# Minibinder designs against dephospho-CoA kinase

The target was dephospho-CoA kinase from Gammaproteobacteria.

Target sequence: MDRTMNTRFTVGLTGGIASGKGLVADRLASLGAAVVDTDVISREQTEAGMPALAEIGRQFGAGLIRGDGTLDRARLREHVFSNPEARKRLEAILHPRIRKAAWERAGRTAGSYLVMVVPLLVETGFTDGIDRVLVIDAPRKLQIGRLRERDGVTRGQAMAILASQVSRRQRRAMADDVILNDGSRRRLIGKVDEVHAVYVRQAKVLSEH

Starting binder, the first template: SDLSPEARKKMVDVIMDAFKAGEAQAEEEDDEDVELKLPHDPEQAKQVEMLHEEYPDLFQEAQKKLKEQ

Folding the sequences together gives this model.
């Protein structure tokens, strides 16, 4: 699948752990955007009977496919955890299929413009077919506080989790638009409504060409 | 269990090493707004990211073991 099958103005939505991107996606959907969540699609690609599962079996061994046809996810994780080359090979199987499936789902999703929710957009380079990148940013203090509250970790442990992801600076460098979530739900929603109005206008310009 | 005992131990050890490094940095950095340094080892960062998404229970196990030390 490529961009020629999707003519709608398309926003790629991303953000770090605990940035509030879920609320943003929900708000944009409520305002009439077509929202496609690539994490959902990613999980679907390795369900029983899917072509990616057959390819995983060919490249990593038929033993990863259980008798009921499902993927033995724990054994796959054990295979790739300490082996970066195996991990790259797995990603090479999955990423093209996830991208294709995401665009197919988009073709079945009604809305004035398209929002692709791509949590690891910077890390994976999933930018083909995306007209604008929207980053939901949050101060590190807010992210740490949310991780500590949710997971019961210390400040330093929360910092270690955040450090496993690309930095806020790297994320903002890819952004066409940034919404800073300062912790106020009301202000976040207001900023989302403002950017939505811009996207609706940009979608109309695209459709008039 | 789903993970082998050997794999589970290795994964928890990776998380514990990351937690120790983060706690050392937190002791040196009082300002919560200071930009986090990237890990020296990009492979460790990738491993922690994968485990946080798929095996959150291992993070609680690692935390418990560090408290026991």
């Amino acid at each position: 699948m490529d961009r020629t099958m999707n003519t709608r103005f398309t926003v790629g939505l991303t953000g770090g752990i605990a940035s509030g991107k879920g609320l943003v996606a929900d708000r944009l959907a409520s305002l009439g955007a077509a929202v496609v969540d690539t994490d959902v699609i990613s999980r679907e690609q390795t369900e029983a009977g899917m072509p990616a599962l057959a390819e995983i079996g060919r490249q990593f061994g038929a033993g990863l496919i259980r008798g009921d046809g499902t993927l033995d996810r724990a054994r796959l994780r054990e295979h790739v955890f300490s082996n970066p080359e195996a991990r790259k090979r797995l990603e090479a199987i999955l990423h093209p299929r996830i991208r294709k499936a995401a665009w197919e789902r988009a073709g079945r999703t009604a809305g004035s413009y398209l929002v692709m929710v791509v949590p690891l957009l910077v890390e994976t380079g999933f930018t083909d077919g995306i007209d604008r990148v929207l980053v939901i940013d949050a101060p590190r203090k807010l992210q740490i506080g949310r991780l500590r509250e949710r997971d019961g970790v210390t400040r330093g442990q929360a910092m270690a989790i955040l450090a496993s992801q690309v930095s806020r600076r790297q994320r903002r460098a890819m952004a066409d638009d940034v919404i800073l979530n300062d912790g106020s739900r009301r202000r976040l929603i207001g900023k989302v409504d403002e950017v939505h109005a811009v996207y609706v206008r940009q979608a109309k310009v695209l459709s008039e060409h | 269990s789903d993970l082998s005992p050997e794999a589970r131990k290795k994964m928890v050890d990776v998380i514990m090493d990351a937690f120790k490094a983060g706690e050392a940095q937190a002791e040196e950095e009082d300002d919560e707004d200071v930009e986090l340094k990237l890990p020296h080892d990009p492979e460790q960062a990738k491993q922690v990211e994968m485990l946080h998404e798929e095996y959150p229970d291992l993070f609680q196990e690692a935390q418990k073991k560090l408290k026991e030390q």

Every structure and binding outcome described here was computed, not measured.

## 1. Positions 32 and 36

This design changed binder glutamate 32 to aspartate and leucine 36 to tyrosine. Glu32 had contacted the target's Arg140 and Lys141, and Leu36 its Arg140, Met159, Leu162 and Ala163. Carrying both changes, the binder was predicted to attach far less firmly. No reliable pose emerged, and the template stayed. Tyrosine may have been too bulky, though the aspartate could also have contributed.

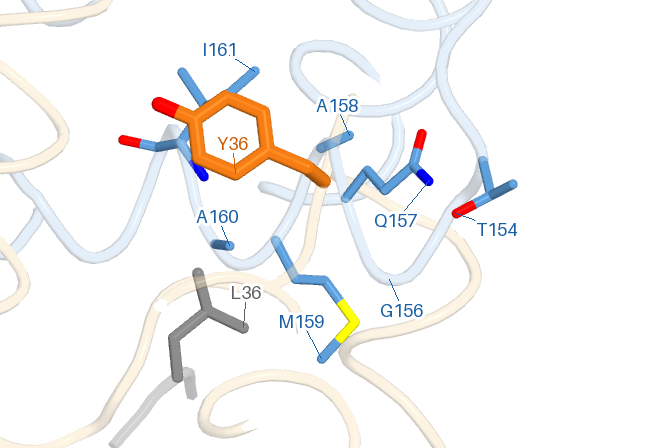
Leucine 36 to tyrosine, overlaid on the template's pose near target Met159 and Ala160, with the old side chain gray, the new orange and target residues blue. Here and below, any dashes link polar atoms that lie close in one sampled model; some don't hold up in repeat predictions, and the text doesn't count them.

## 2. Positions 39 and 63

Binder proline 39, which touched target Ala163, was changed to threonine, and glutamine 63, hydrogen-bonded to target Gln157 and the Gly152 backbone, to asparagine. On this prediction, binding was about the same, and the template was kept. Thr39 made no lasting contact, but the shorter amide of Asn63 preserved both hydrogen bonds, which may explain the tolerance.

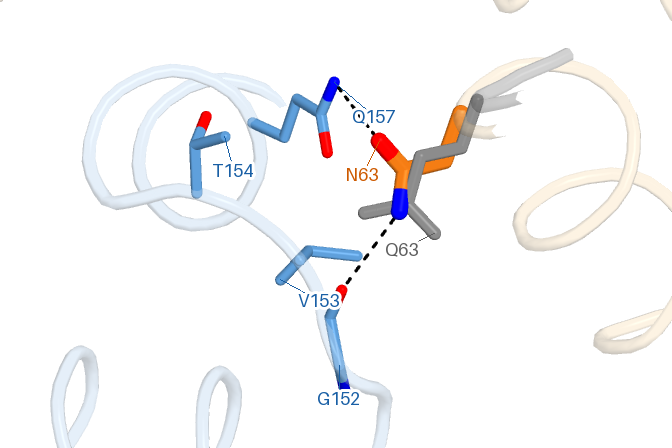
Glutamine 63 to asparagine, with target Gly152 and Gln157.

## 3. Positions 23 and 45

The changes were glutamate 23 to leucine and alanine 45 to asparagine. Glu23 had hydrogen-bonded to target Thr154 and Gln157, while Ala45 grazed target Ser164. Predicted affinity was lower than the template's, and neither change was kept. Asn45 rested against Ser164, but Leu23 only brushed the target. Its hydrocarbon side chain could not replace the hydrogen bonds, a plausible cost.

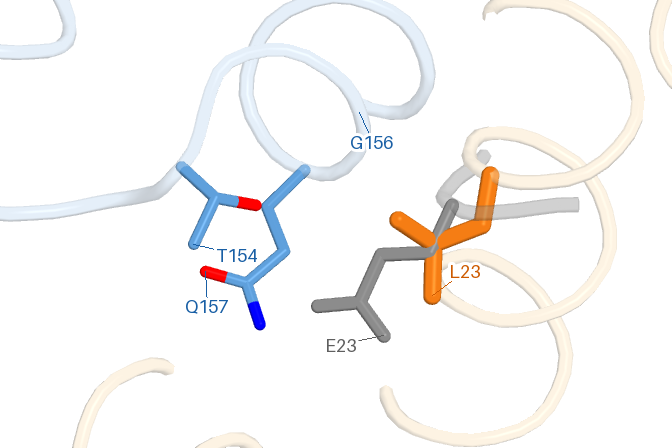
Glutamate 23 to leucine, with target Thr154, Gly156 and Gln157.

## 4. Positions 11 and 25

Binder methionine 11, lying against target Glu78 and Phe81, was changed to valine, and glutamine 25, against target Met159, to phenylalanine. With these present, the binder's modelled hold loosened greatly, so both were dropped. There was no dependable pose to inspect. Valine has less reach and suits a helix less well, but either change could have been responsible.

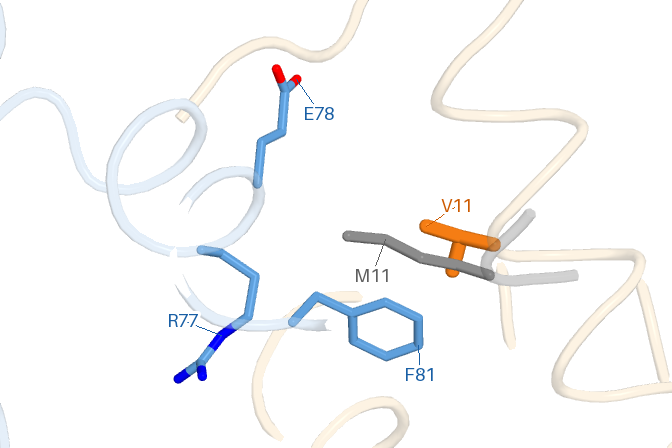
Methionine 11 to valine, overlaid on the template's pose beside target Arg77, Glu78 and Phe81.

## 5. Positions 26 and 32

This design changed alanine 26 to leucine and glutamate 32 to isoleucine. Ala26 and Glu32 had made backbone hydrogen bonds to target Arg155 and Arg140, respectively. Placed in the template, the pair shifted predicted binding very unfavorably and was discarded. The pose was too uncertain to interpret, though trading an acid for hydrophobic bulk may have suited this basic surface poorly.

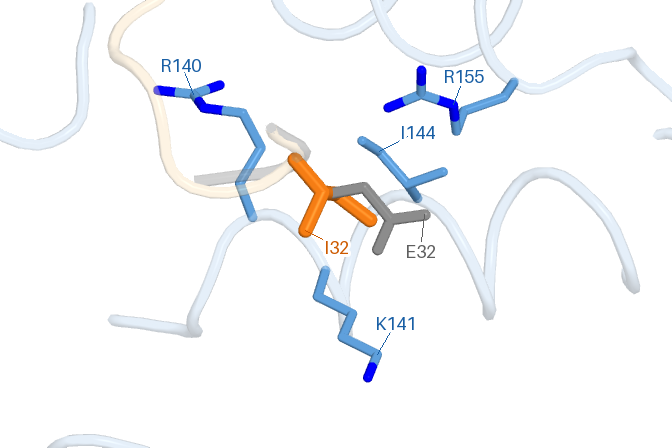
Glutamate 32 to isoleucine, with target Arg140, Lys141 and Arg155.

## 6. Positions 3 and 23

Binder leucine 3, in a loop touching target Ala74 and Glu78, was changed to tyrosine, and glutamate 23, the partner of target Thr154 and Gln157, again to leucine. So changed, the binder was expected to attach much less firmly, and the template stayed. No credible pose was found. Design 3 had retained one with Leu23, hinting that Tyr3 added harm.

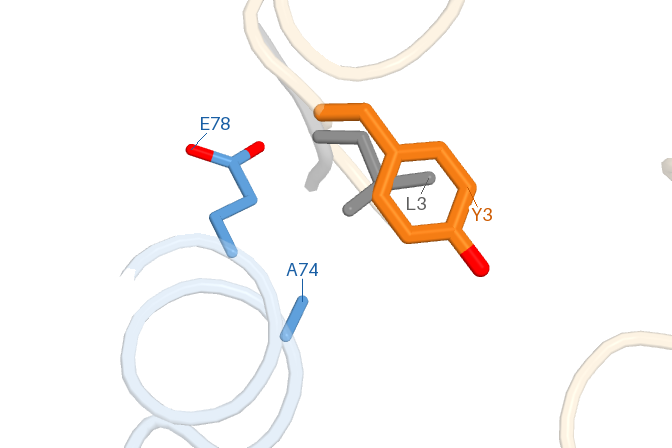
Leucine 3 to tyrosine, with target Ala74 and Glu78.

## 7. Positions 52 and 63

The changes were histidine 52 to tyrosine and glutamine 63 to arginine. His52, in the second helix, had lain against target Ile17 and Ile161, while Gln63 hydrogen-bonded to target Gly152 and Gln157. The prediction was for stronger binding, and this design became the template.

Tyr52 kept both isoleucine contacts and added hydrogen bonds to target Arg150 and Asp151. Arg63 gave up its hydrogen bonds and leaned on target Gly152 and Val153, while binder Gln60 bonded to the Asp151 backbone. A ring tipped with a hydroxyl plausibly suited this partly hydrophobic, partly charged site, although tyrosine was not tested alone.

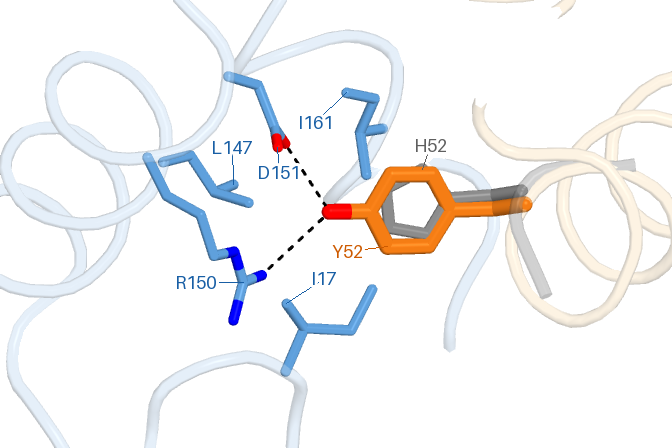
Histidine 52 to tyrosine, with target Ile17, Arg150, Asp151 and Ile161.

## 8. Positions 34 and 40

In the binder's long loop, valine 34 was changed to glutamate and histidine 40 to leucine. Val34 had made a backbone hydrogen bond to target Arg140, and His40 no consistent contact. Computed affinity was higher than the template's, and both changes were carried forward. Glu34 kept the backbone bond, and Leu40 settled against target Ala163. The added nonpolar contact, the negative charge near basic residues, or both may have helped.

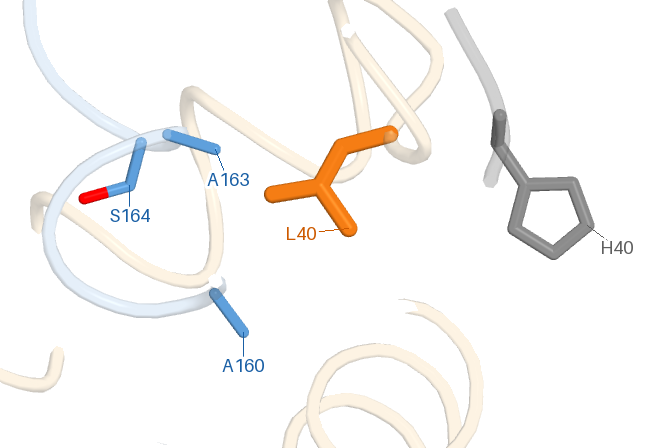
Histidine 40 to leucine beside target Ala160, Ala163 and Ser164, with the old binder overlaid on the new pose.

## 9. Positions 39 and 45

Binder proline 39, by now without a stable contact, was changed to aspartate, and alanine 45, against target Ser164, to lysine. With the pair present, the predicted hold tightened, making this the template. Asp39 found no regular partner and Lys45 still touched Ser164, so their own contacts did not explain the gain. Binder Asp31, however, gained a salt bridge to target Arg155 and contact with Lys141, suggesting that the loop had resettled.

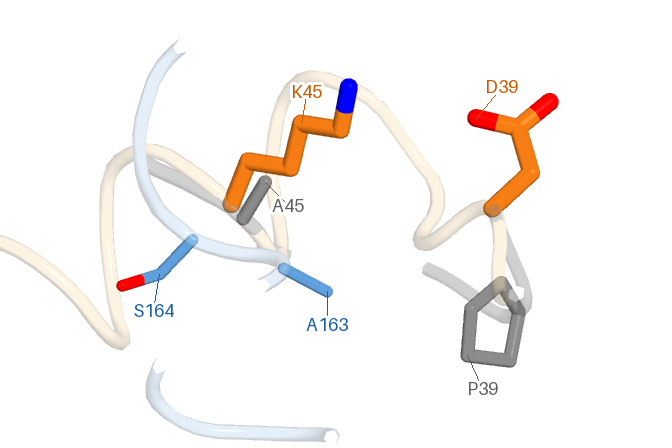
Alanine 45 to lysine and proline 39 to aspartate, with target Ala163 and Ser164.

## 10. Positions 29 and 30

This design changed glutamate 29 to leucine and aspartate 30 to glutamate. Glu29 had formed a salt bridge with target Arg140 and contacted Arg155 and Met159; Asp30 had a backbone hydrogen bond to Arg140. In the template, these changes moved modelled binding unfavorably and were not kept. Neither new residue engaged the target consistently, and binder Asp31 lost its salt bridge. The loop probably depended on well-placed acids.

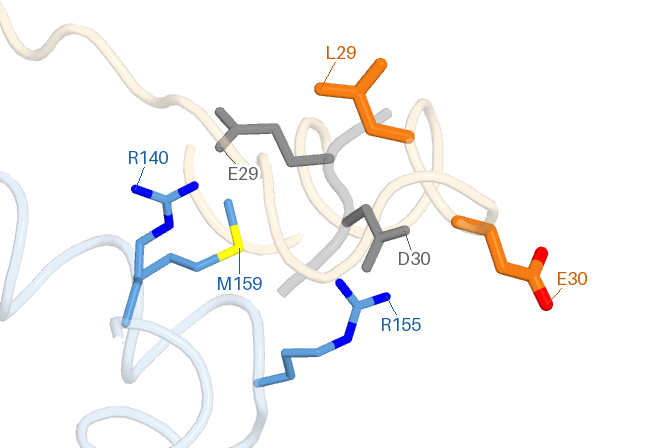
Glutamate 29 to leucine and aspartate 30 to glutamate, with target Arg140, Arg155 and Met159.

## 11. Positions 4 and 19

Binder serine 4, with a backbone hydrogen bond to target Glu78, was changed to glutamate, and phenylalanine 19, against target Gln157 and Ile161, to tryptophan. Carrying these, the binder was predicted to attach far less firmly, and the template stayed. Glu4 kept the bond but put like charges together. Trp19 touched target Val153 and Gln157 but left Ile161, perhaps because the larger ring fitted poorly. Binder Glu29 also lost its contacts.

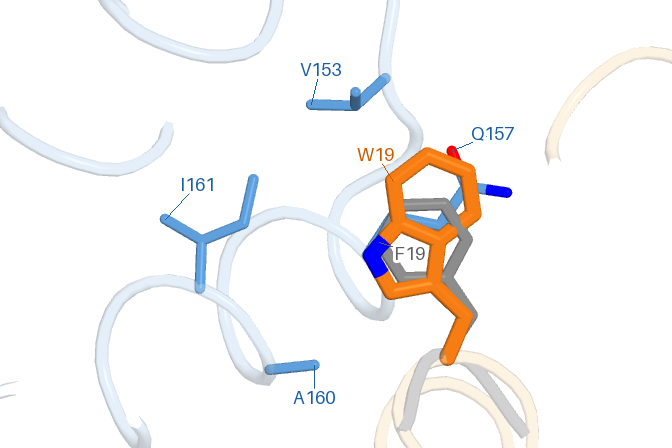
Phenylalanine 19 to tryptophan, with target Val153, Gln157 and Ile161.

## 12. Positions 7 and 14

The changes, both in the first helix, were alanine 7 to tyrosine and valine 14 to tyrosine. Ala7 had touched target Glu78, and Val14 target Phe81. On this prediction, binding was weaker, and both were set aside. Each ring reached Phe81, yet binder Glu29 again lost its contacts. The extra bulk may have disturbed how the binder sat.

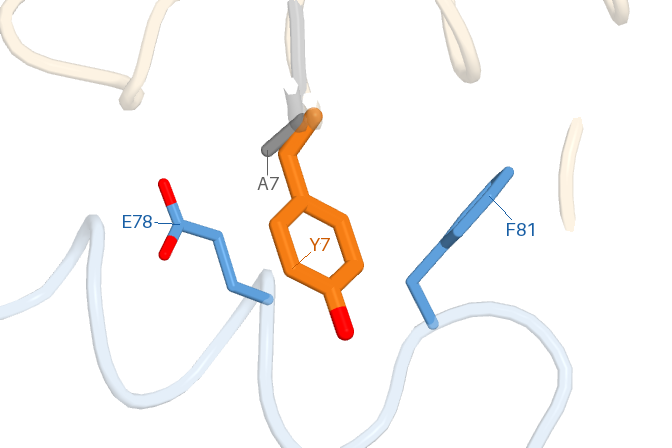
Alanine 7 to tyrosine, with target Glu78 and Phe81.

## 13. Positions 38 and 59

Binder leucine 38, against target Met159, Ala160 and Ala163, was changed to isoleucine, and phenylalanine 59, against target Ile161, to methionine. Expected affinity fell below that of the template, which was retained. Ile38 missed Ala160, Met59 made no lasting contact, and binder Glu29 lost its partners. Shape appeared to matter here as well as hydrophobicity.

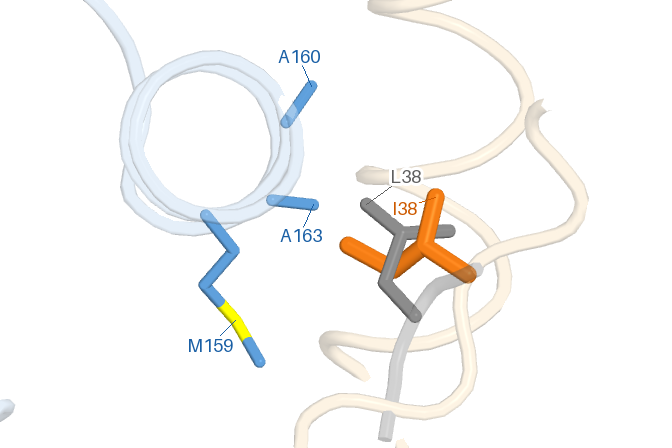
Leucine 38 to isoleucine, with target Met159, Ala160 and Ala163.

## 14. Positions 14 and 51

This design changed valine 14 to phenylalanine and leucine 51 to phenylalanine. Both original residues had rested on target Phe81. With the two rings present, the computed hold loosened sharply, and the template stayed. Both still touched Phe81, but binder Phe19 lost target Ile161 and binder Glu29 its salt bridge. As in design 12, crowding around Phe81 may have disrupted contacts farther away.

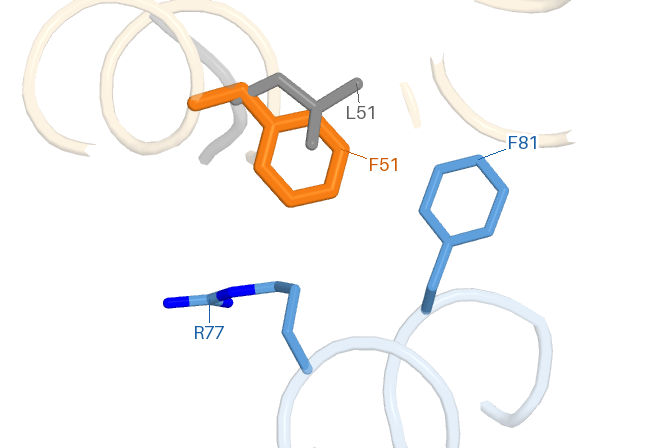
Leucine 51 to phenylalanine, with target Arg77 and Phe81.

## 15. Positions 19 and 25

Binder phenylalanine 19, against target Gln157 and Ile161, was changed to isoleucine, and glutamine 25, against target Met159, to methionine. Placed in the template, they shifted predicted binding very unfavorably and were dropped. Met25 kept its contact, but Ile19 touched only Gln157, probably lacking the reach for Ile161. Hydrogen bonds from binder Glu23 to target Thr154, and from binder Ala26 and Glu29 to target Arg155, also disappeared.

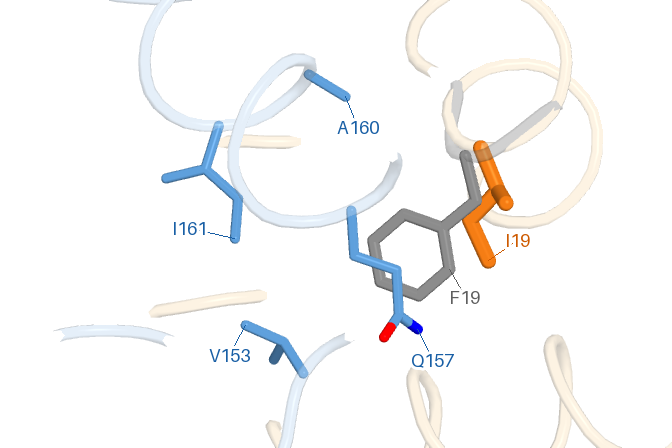
Phenylalanine 19 to isoleucine, with target Val153, Gln157 and Ile161.

## 16. Positions 19 and 45

The changes were phenylalanine 19 to isoleucine, again at target Gln157 and Ile161, and lysine 45 to tyrosine, at target Ser164. With both, the binder was modelled to attach much less firmly, and the template stayed. Tyr45 added contact with target Ala163, but Ile19 missed Ile161 and the same hydrogen bonds vanished as in design 15. That repetition pointed to the shared isoleucine as the likely cause.

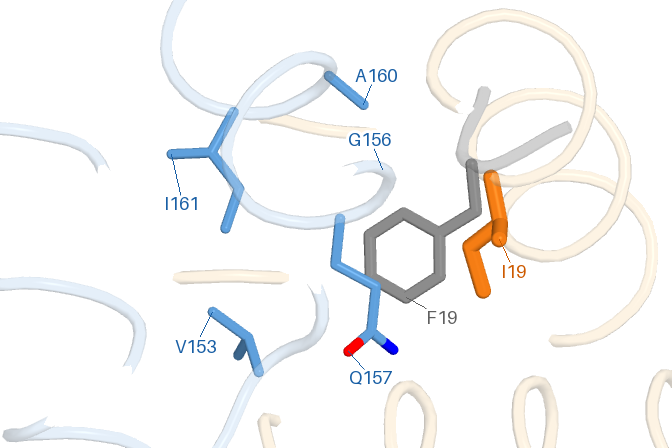
Phenylalanine 19 to isoleucine, with target Gly156, Gln157 and Ile161.

## The final design

Design 9 was the best overall, predicted to bind far better than the start and with a confidently modelled interface. It carried Glu34, Asp39, Leu40, Lys45, Tyr52 and Arg63.

Final sequence: SDLSPEARKKMVDVIMDAFKAGEAQAEEEDDEDEELKLDLDPEQKKQVEMLYEEYPDLFQEARKKLKEQ

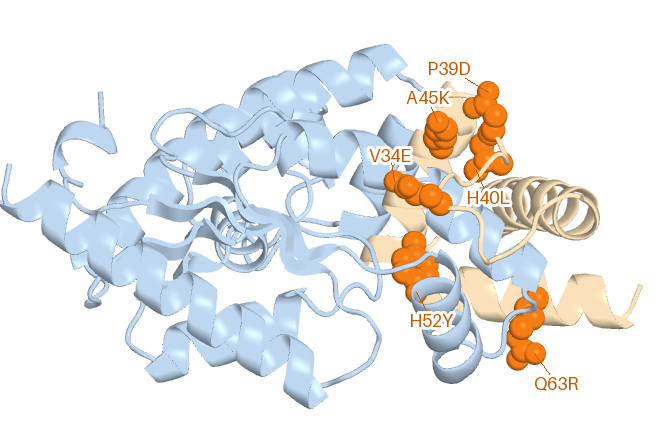
The final complex, with the target pale blue, the binder pale orange and side chains that differ from the start as orange spheres.

## What the target wants

Changes came in pairs, so single-position preferences remain inferences. Around target Ile161, the predictions favored binder Phe19 and Phe59, with Tyr52 also reaching target Arg150 and Asp151. Around target Phe81, they favored the nonaromatic packing of binder Met11, Val14, Met50 and Leu51. Binder leucines 36, 38 and 40 covered the patch from target Met159 to Ala163.

The polar contacts favored acids: binder Glu23 at target Thr154 and Gln157, and binder Glu29, Asp31, Glu32 and Glu35 at target Arg140, Arg155, Lys141 and Arg169, respectively.

The predictions argued against hydrophobic replacements at binder positions 23, 29 and 32, added aromatic bulk near target Phe81, and either isoleucine or tryptophan in place of binder Phe19.